# Binder changes against a DUF6036 domain-containing protein

The binder covers an exposed strand of a bacterial DUF6036 domain-containing protein, along with a neighbouring hydrophobic patch and several positively charged side chains.

Target sequence: MDETKAVLPQGWRDRLVFVAGENTRFVRGWCLEIYDLAISKYVAGREKDLDYTRSLARHGMATRSLLEQRLEGTSLDPGVRVRIAGRIQRDFAVAPGDAG

Starting minibinder, 93 residues: MSEAERIKERIRRRFRAVAEREGIEIDPAFDEYIEVRPGDGEGSYELILDAGAFNPAVHVGFVVEAPADATDEEIDAVAREFVREIRRRARAQ

Co-folded model of the target and the binder:
């Protein structure tokens, strides 16, 4: 098993939206809420992950305040938390609402 | 080769096959977004996928829970529902 796992905010399971797999013991599927996915990508920090998060910020698909709230509810070492917070801040420092 | 890696590869393969049948070109980095973890019960696994690999305008993730012995048909059925959901969300934007 790969030891690398998605890091997700507390409560992410409660925000899942059932999509598929009504049958009993079979495969089941849900949508993961946009803010929870975004936090996992901020933490993973791959180039494509940060392209995704930048796109969310640029298109107004997420608010900074809710992302920061979800980050607060995410279990992270303090140094990592500071780095992730910086990634969020950077994305919103160039948000289109400032002057275009 | 672990059981977790086998179910991950099967789900990746089936989601790709379903997407191709539906005429969707999947982002080449799709494999980089598939994460796997043990489920609640023994032999059950939970994967997190990125809908953006199917359509960059769709910003949710997918969580798939599957037993290690899930059949291709069972996985395909869920994959088809995710494709339907992706299209619905793309239209609603």
């Amino acid at each position: 098993m790969d030891e690398t796992k998605a890091v997700l905010p507390q409560g992410w399971r409660d925000r899942l939206v059932f999509v598929a797999g009504e049958n009993t013991r079979f495969v089941r599927g849900w949508c993961l809420e946009i803010y929870d996915l975004a936090i996992s990508k901020y933490v993973a920090g791959r180039e494509k992950d940060l392209d995704y998060t930048r796109s969310l910020a640029r298109h107004g698909m997420a608010t900074r305040s809710l992302l920061e709230q979800r980050l607060e509810g995410t279990s992270l070492d303090p140094g990592v938390r500071v780095r992730i917070a910086g990634r969020i801040q950077r994305d919103f420092a160039v948000a289109p609402g400032d002057a275009g | 080769m672990s059981e977790a890696e086998r179910i991950k590869e099967r789900i990746r393969r089936r989601f790709r096959a379903v997407a191709e049948r539906e005429g969707i070109e999947i982002d080449p980095a799709f494999d980089e977004y598939i994460e796997v973890r043990p489920g609640d019960g023994e032999g059950s696994y939970e994967l997190i996928l990125d809908a953006g690999a199917f359509n960059p305008a769709v910003h949710v993730g997918f969580v798939v829970e599957a037993p290690a012995d899930a059949t291709d048909e069972e996985i395909d059925a869920v994959a088809r529902e995710f494709v339907r959901e992706i299209r619905r969300r793309a239209r609603a934007q």

All structures and binding effects described here are predictions, not measurements. Target residues are labelled as such; all others belong to the binder.

## Variant 1

With E32→Y, V63→F and E85→W, predicted affinity is much lower than for the starting design. F63 keeps its strand pairing with target W30 and reaches target W12 and L16, while W85 keeps the same neighbours. However, loop position 32 loses its backbone hydrogen bond to target R46, and bonds to target A6 and Y52 disappear, perhaps outweighing the added packing.

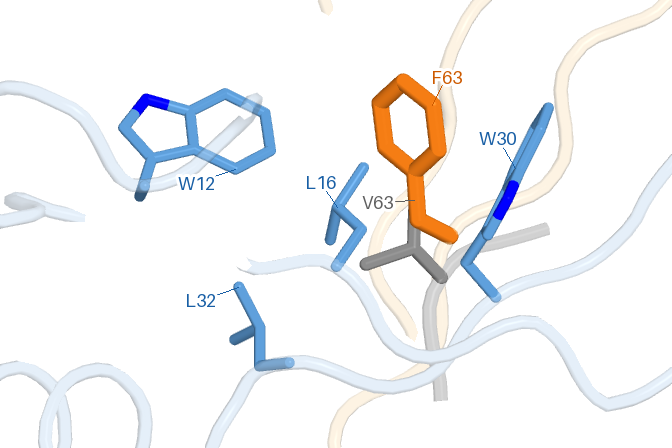
V63→F near target W12, L16, W30 and L32, with the old side chain gray, the new one orange and target residues blue. Each close-up shows one of several predicted models, with close polar atoms joined by dashes; the discussion ignores those that don't recur across predictions.

## Variant 2

G52→Q, H59→F and P67→R make computed binding go up. F59 keeps histidine's contacts with target I34, Y52, L56 and M61 and adds target S55; a nonpolar ring plausibly suits this mostly hydrophobic patch. Q52 now meets target Y52, and R67 gains a backbone hydrogen bond with target F26, possibly using the amide hydrogen that proline lacks. All three changes are carried forward.

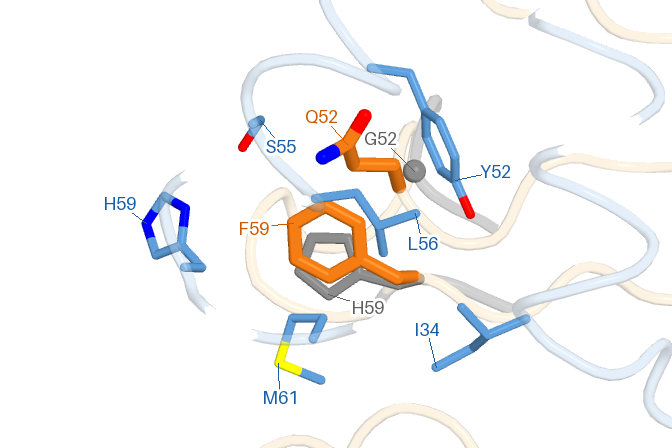
H59→F and G52→Q beside target I34, Y52, S55, L56 and M61.

## Variant 3

After F59→Y, F62→T and A70→F, the modelled interaction gets much weaker. The binder shifts, and Y59 leaves the hydrophobic patch for target C31, perhaps because its hydroxyl is hard to bury. The smaller T62 loses target V19 and C31, while position 70 moves from target F26 to V27. Variant 2 remains the best design so far.

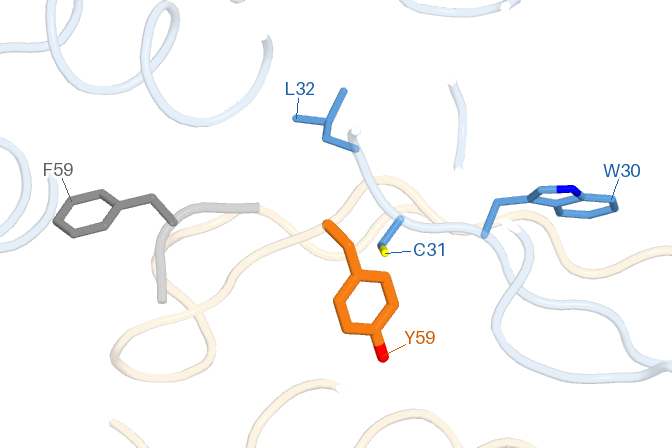
F59→Y near target W30, C31 and L32, with the old binder laid onto the new pose.

## Variant 4

Combining E46→D, D50→V and Q52→I sharply decreases predicted affinity. Strand positions 46 and 50 lose their salt bridges to target R13 and K41, and position 52 leaves target Y52 as the binder moves. Shortening one acid and removing another may release anchors that orient the sheet. The changes are dropped.

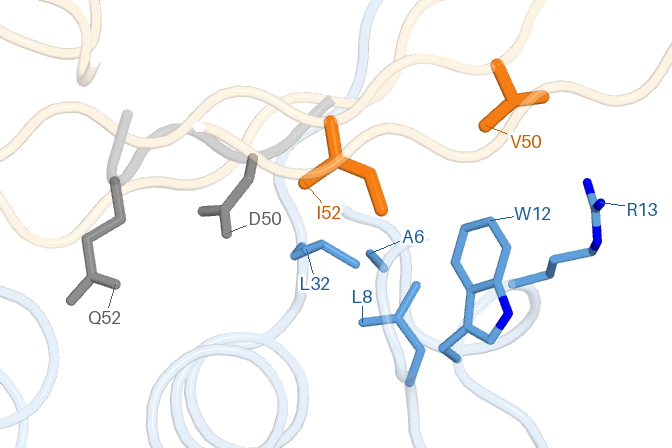
Q52→I and D50→V with target A6, L8, W12, R13 and L32, the old binder overlaid on the new pose.

## Variant 5

R37→Q alone leaves predicted affinity about the same. Glutamine keeps this strand position's hydrogen bond to the backbone of target A6, touches target K5 and removes a positive charge near target R13. That repulsion apparently costs little, and variant 2 stays in place.

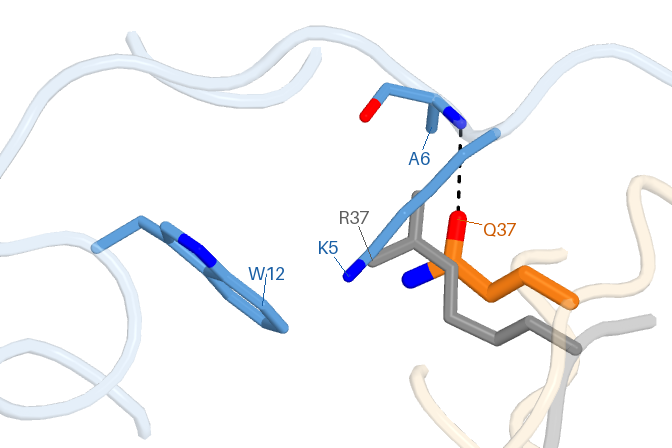
R37→Q beside target K5, A6 and W12.

## Variant 6

With E35→Q, R37→Q and I86→V, predicted affinity is higher. Q37 behaves as before, Q35 loses glutamate's hydrogen bond to target A6, and helix position 86 has no lasting target contact in either form. The contacts do not explain the gain. This becomes the best design so far.

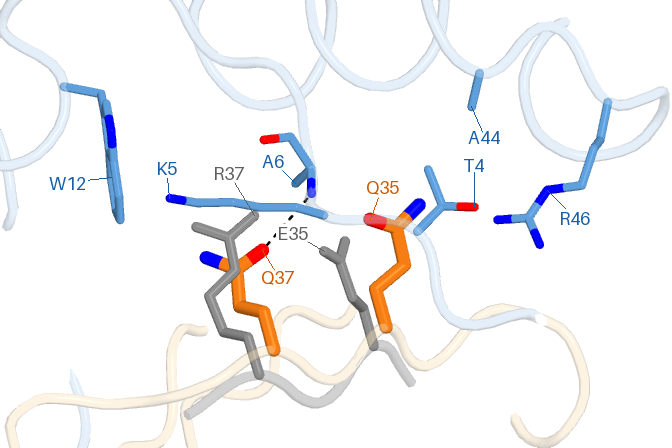
R37→Q and E35→Q among target T4, K5, A6, W12, A44 and R46.

## Variant 7

F59→I, E65→F and E74→F send computed binding far down. In a shifted pose, I59 retains only target Y52 from the hydrophobic patch. F65 loses both strand pairing and a salt bridge with target R28, and F74 loses target V27. Isoleucine may cover the patch poorly, though any of the changes could contribute. None is kept.

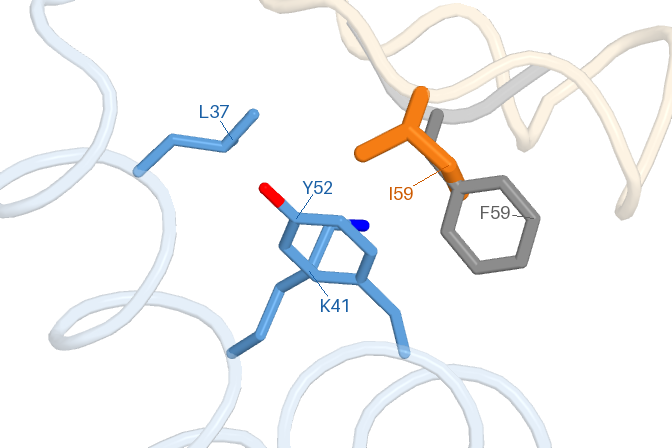
F59→I near target L37, K41 and Y52, with the old binder superimposed on the new pose.

## Variant 8

With E74→L, E81→M and Q93→I, the modelled interaction gets weaker. L74 stays against target F26 but trades target V27 for T24. M81 still meets target A20, and the terminal residue loses a faint contact with target M61. These small differences offer no clear cause, and variant 6 stands.

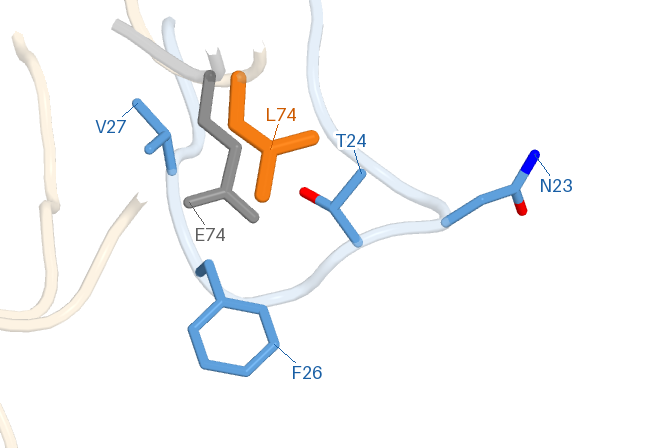
E74→L beside target N23, T24, F26 and V27.

## Variant 9

The single change V60→A greatly decreases predicted affinity. Valine rests against target I34, whereas alanine only grazes target L37 and Y52. Neighbouring F59 also loses its backbone hydrogen bond to target Y52, suggesting that valine's bulk helps seat this loop. Valine is retained.

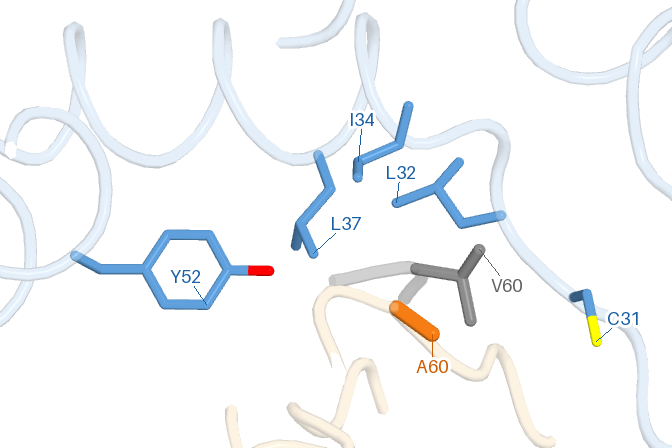
V60→A near target C31, L32, I34, L37 and Y52.

## Variant 10

The single change K8→H increases predicted affinity. Lysine in this first helix has no persistent target partner, but histidine touches and hydrogen-bonds to target E3. E5 also reaches that residue, and R12 forms a salt bridge with it. Engaging the target's N-terminal segment seems to outweigh the contacts lost by Q37 and F62. H8 is carried forward.

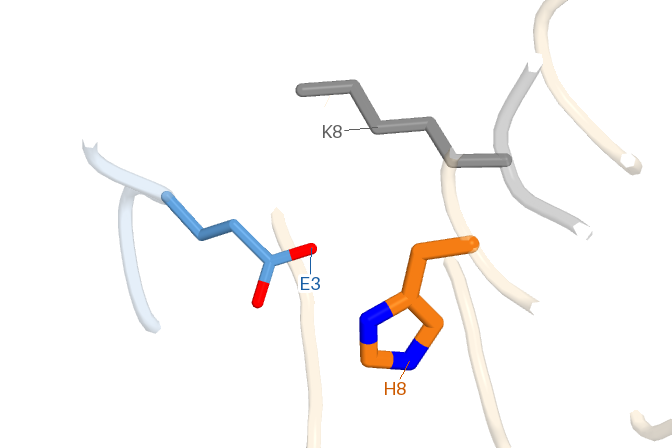
K8→H beside target E3.

## Variant 11

With E32→Q, D50→W and V78→H, predicted affinity is far lower. The binder repositions: Q32 leaves target R46 and K48 for T4, W50 cannot keep the salt bridge to target K41, and H8 loses its bond to target E3. H78 gains a hydrogen bond to target G29, but removing acids from a basic surface probably costs more. Variant 10 remains the best design so far.

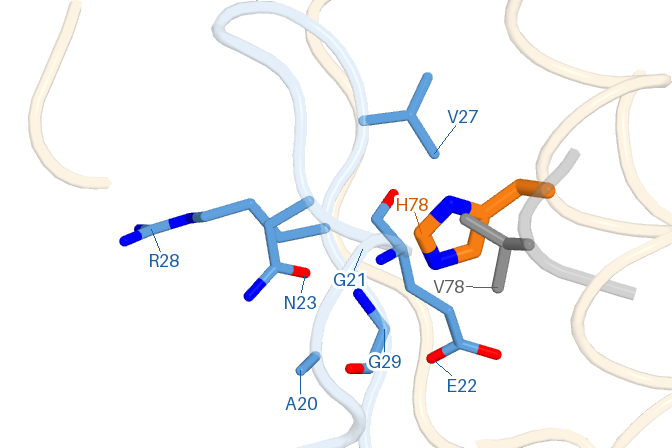
V78→H among target A20, V27, R28 and G29.

## Variant 12

Under E9→Y, E32→W and E46→D, computed binding goes down. D46 preserves the salt bridge to target R13, and position 9 has little contact to lose. W32 gives up target R46 and K48, making it a plausible cause, although contacts with target E3 also fade. The changes are discarded.

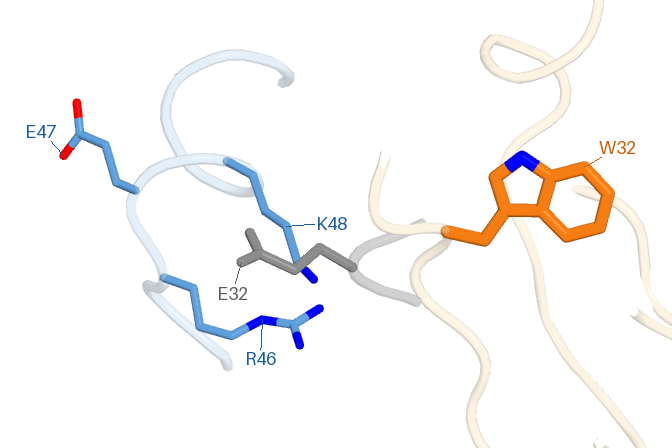
E32→W near target R46, E47 and K48.

## Variant 13

E5→P, E65→L and E74→P make the modelled interaction much weaker. L65 preserves strand pairing, but P74 loses glutamate's hydrogen bonds to the backbone of target R25 and F26. Positions 5, 8 and 12 all release target E3. Both prolines fall in helices and may distort them. Variant 10 is retained.

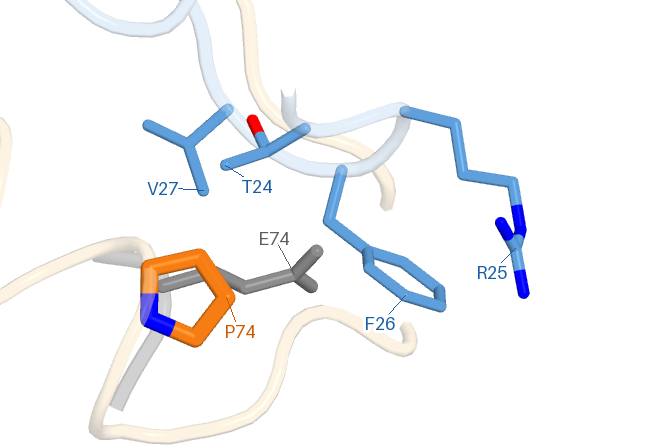
E74→P beside target T24, R25, F26 and V27.

## Variant 14

With E32→D, I34→T and A70→G, computed binding is essentially unchanged. D32 keeps its backbone hydrogen bond to target R46 and adds a salt bridge there, suggesting that either acid serves. T34 preserves its own backbone bond to target R46, while G70 only brushes target F26. These changes are not adopted.

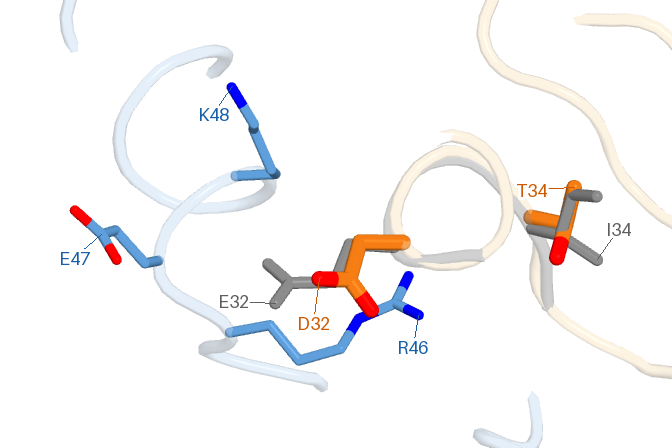
E32→D and I34→T near target R46, E47 and K48.

## Variant 15

Following V36→P, E65→I and A70→I, predicted affinity decreases steeply. Both isoleucines preserve the earlier contacts. P36, however, loses backbone pairing with target T4 and contact with target E3 and K5, and H8's bond to target E3 disappears. Proline cannot donate a backbone hydrogen bond, so it probably disrupts this strand's pairing. None of the changes is kept.

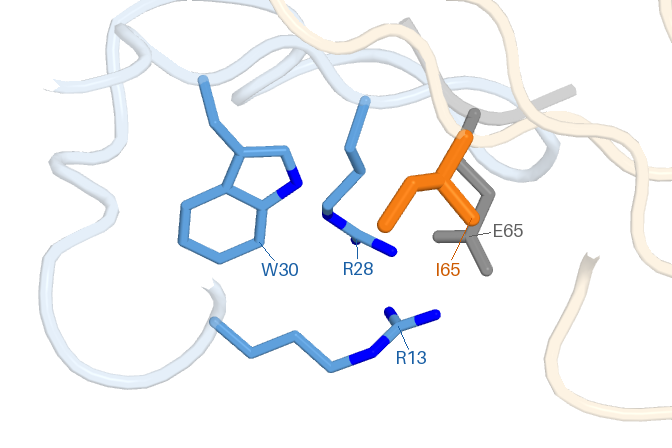
E65→I with target R13, R28 and W30.

## Variant 16

Q37→R leaves the modelled interaction about as strong as before. Arginine keeps contact with target W12 and adds target A6, but returns a positive charge near target R13. As in variant 5, either residue seems acceptable. Glutamine stays.

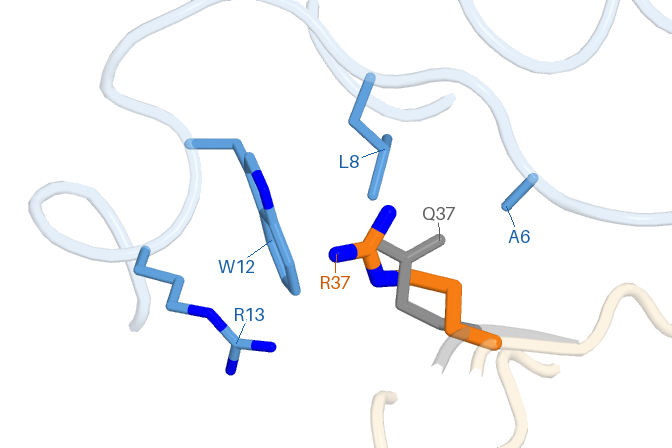
Q37→R beside target A6, L8, W12 and R13.

## The resulting design

Variant 10 is the best overall, with much higher predicted affinity than the start and a confidently modelled interface. It carries K8→H, E35→Q, R37→Q, G52→Q, H59→F, P67→R and I86→V.

Final sequence: MSEAERIHERIRRRFRAVAEREGIEIDPAFDEYIQVQPGDGEGSYELILDAQAFNPAVFVGFVVEARADATDEEIDAVAREFVREVRRRARAQ

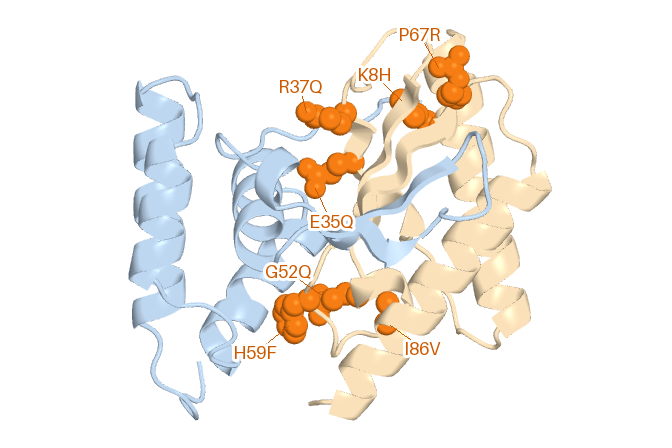
The whole final complex, with the target pale blue, the binder pale orange and side chains that differ from the start as orange spheres.

## What this target wants

The predictions favor backbone pairing in two places: positions 61, 63, 65 and 67 along target L32, W30, R28 and F26, and V36 along target T4 and A6. For the hydrophobic patch around target I34 and Y52, they favor phenylalanine at 59 and valine's bulk at 60, with Q52 nearby. Histidine at 8 engages target E3. Of these preferences, only V60 and H8 are isolated by single changes.

Around this core, the predictions favor acids facing basic residues: glutamate or aspartate at 32 for target R46 and K48, E46 for target R13, and D50 for target K41. E74 holds the backbone of target R25 and F26, while position 37 accepts glutamine or arginine.

They argue against shrinking V60 to alanine. Less directly, since these changes come in groups, they disfavor tyrosine or isoleucine at 59, loss of the acids at 32, 50, 65 and 74, and proline in the pairing strand at 36 or in the contacting helices.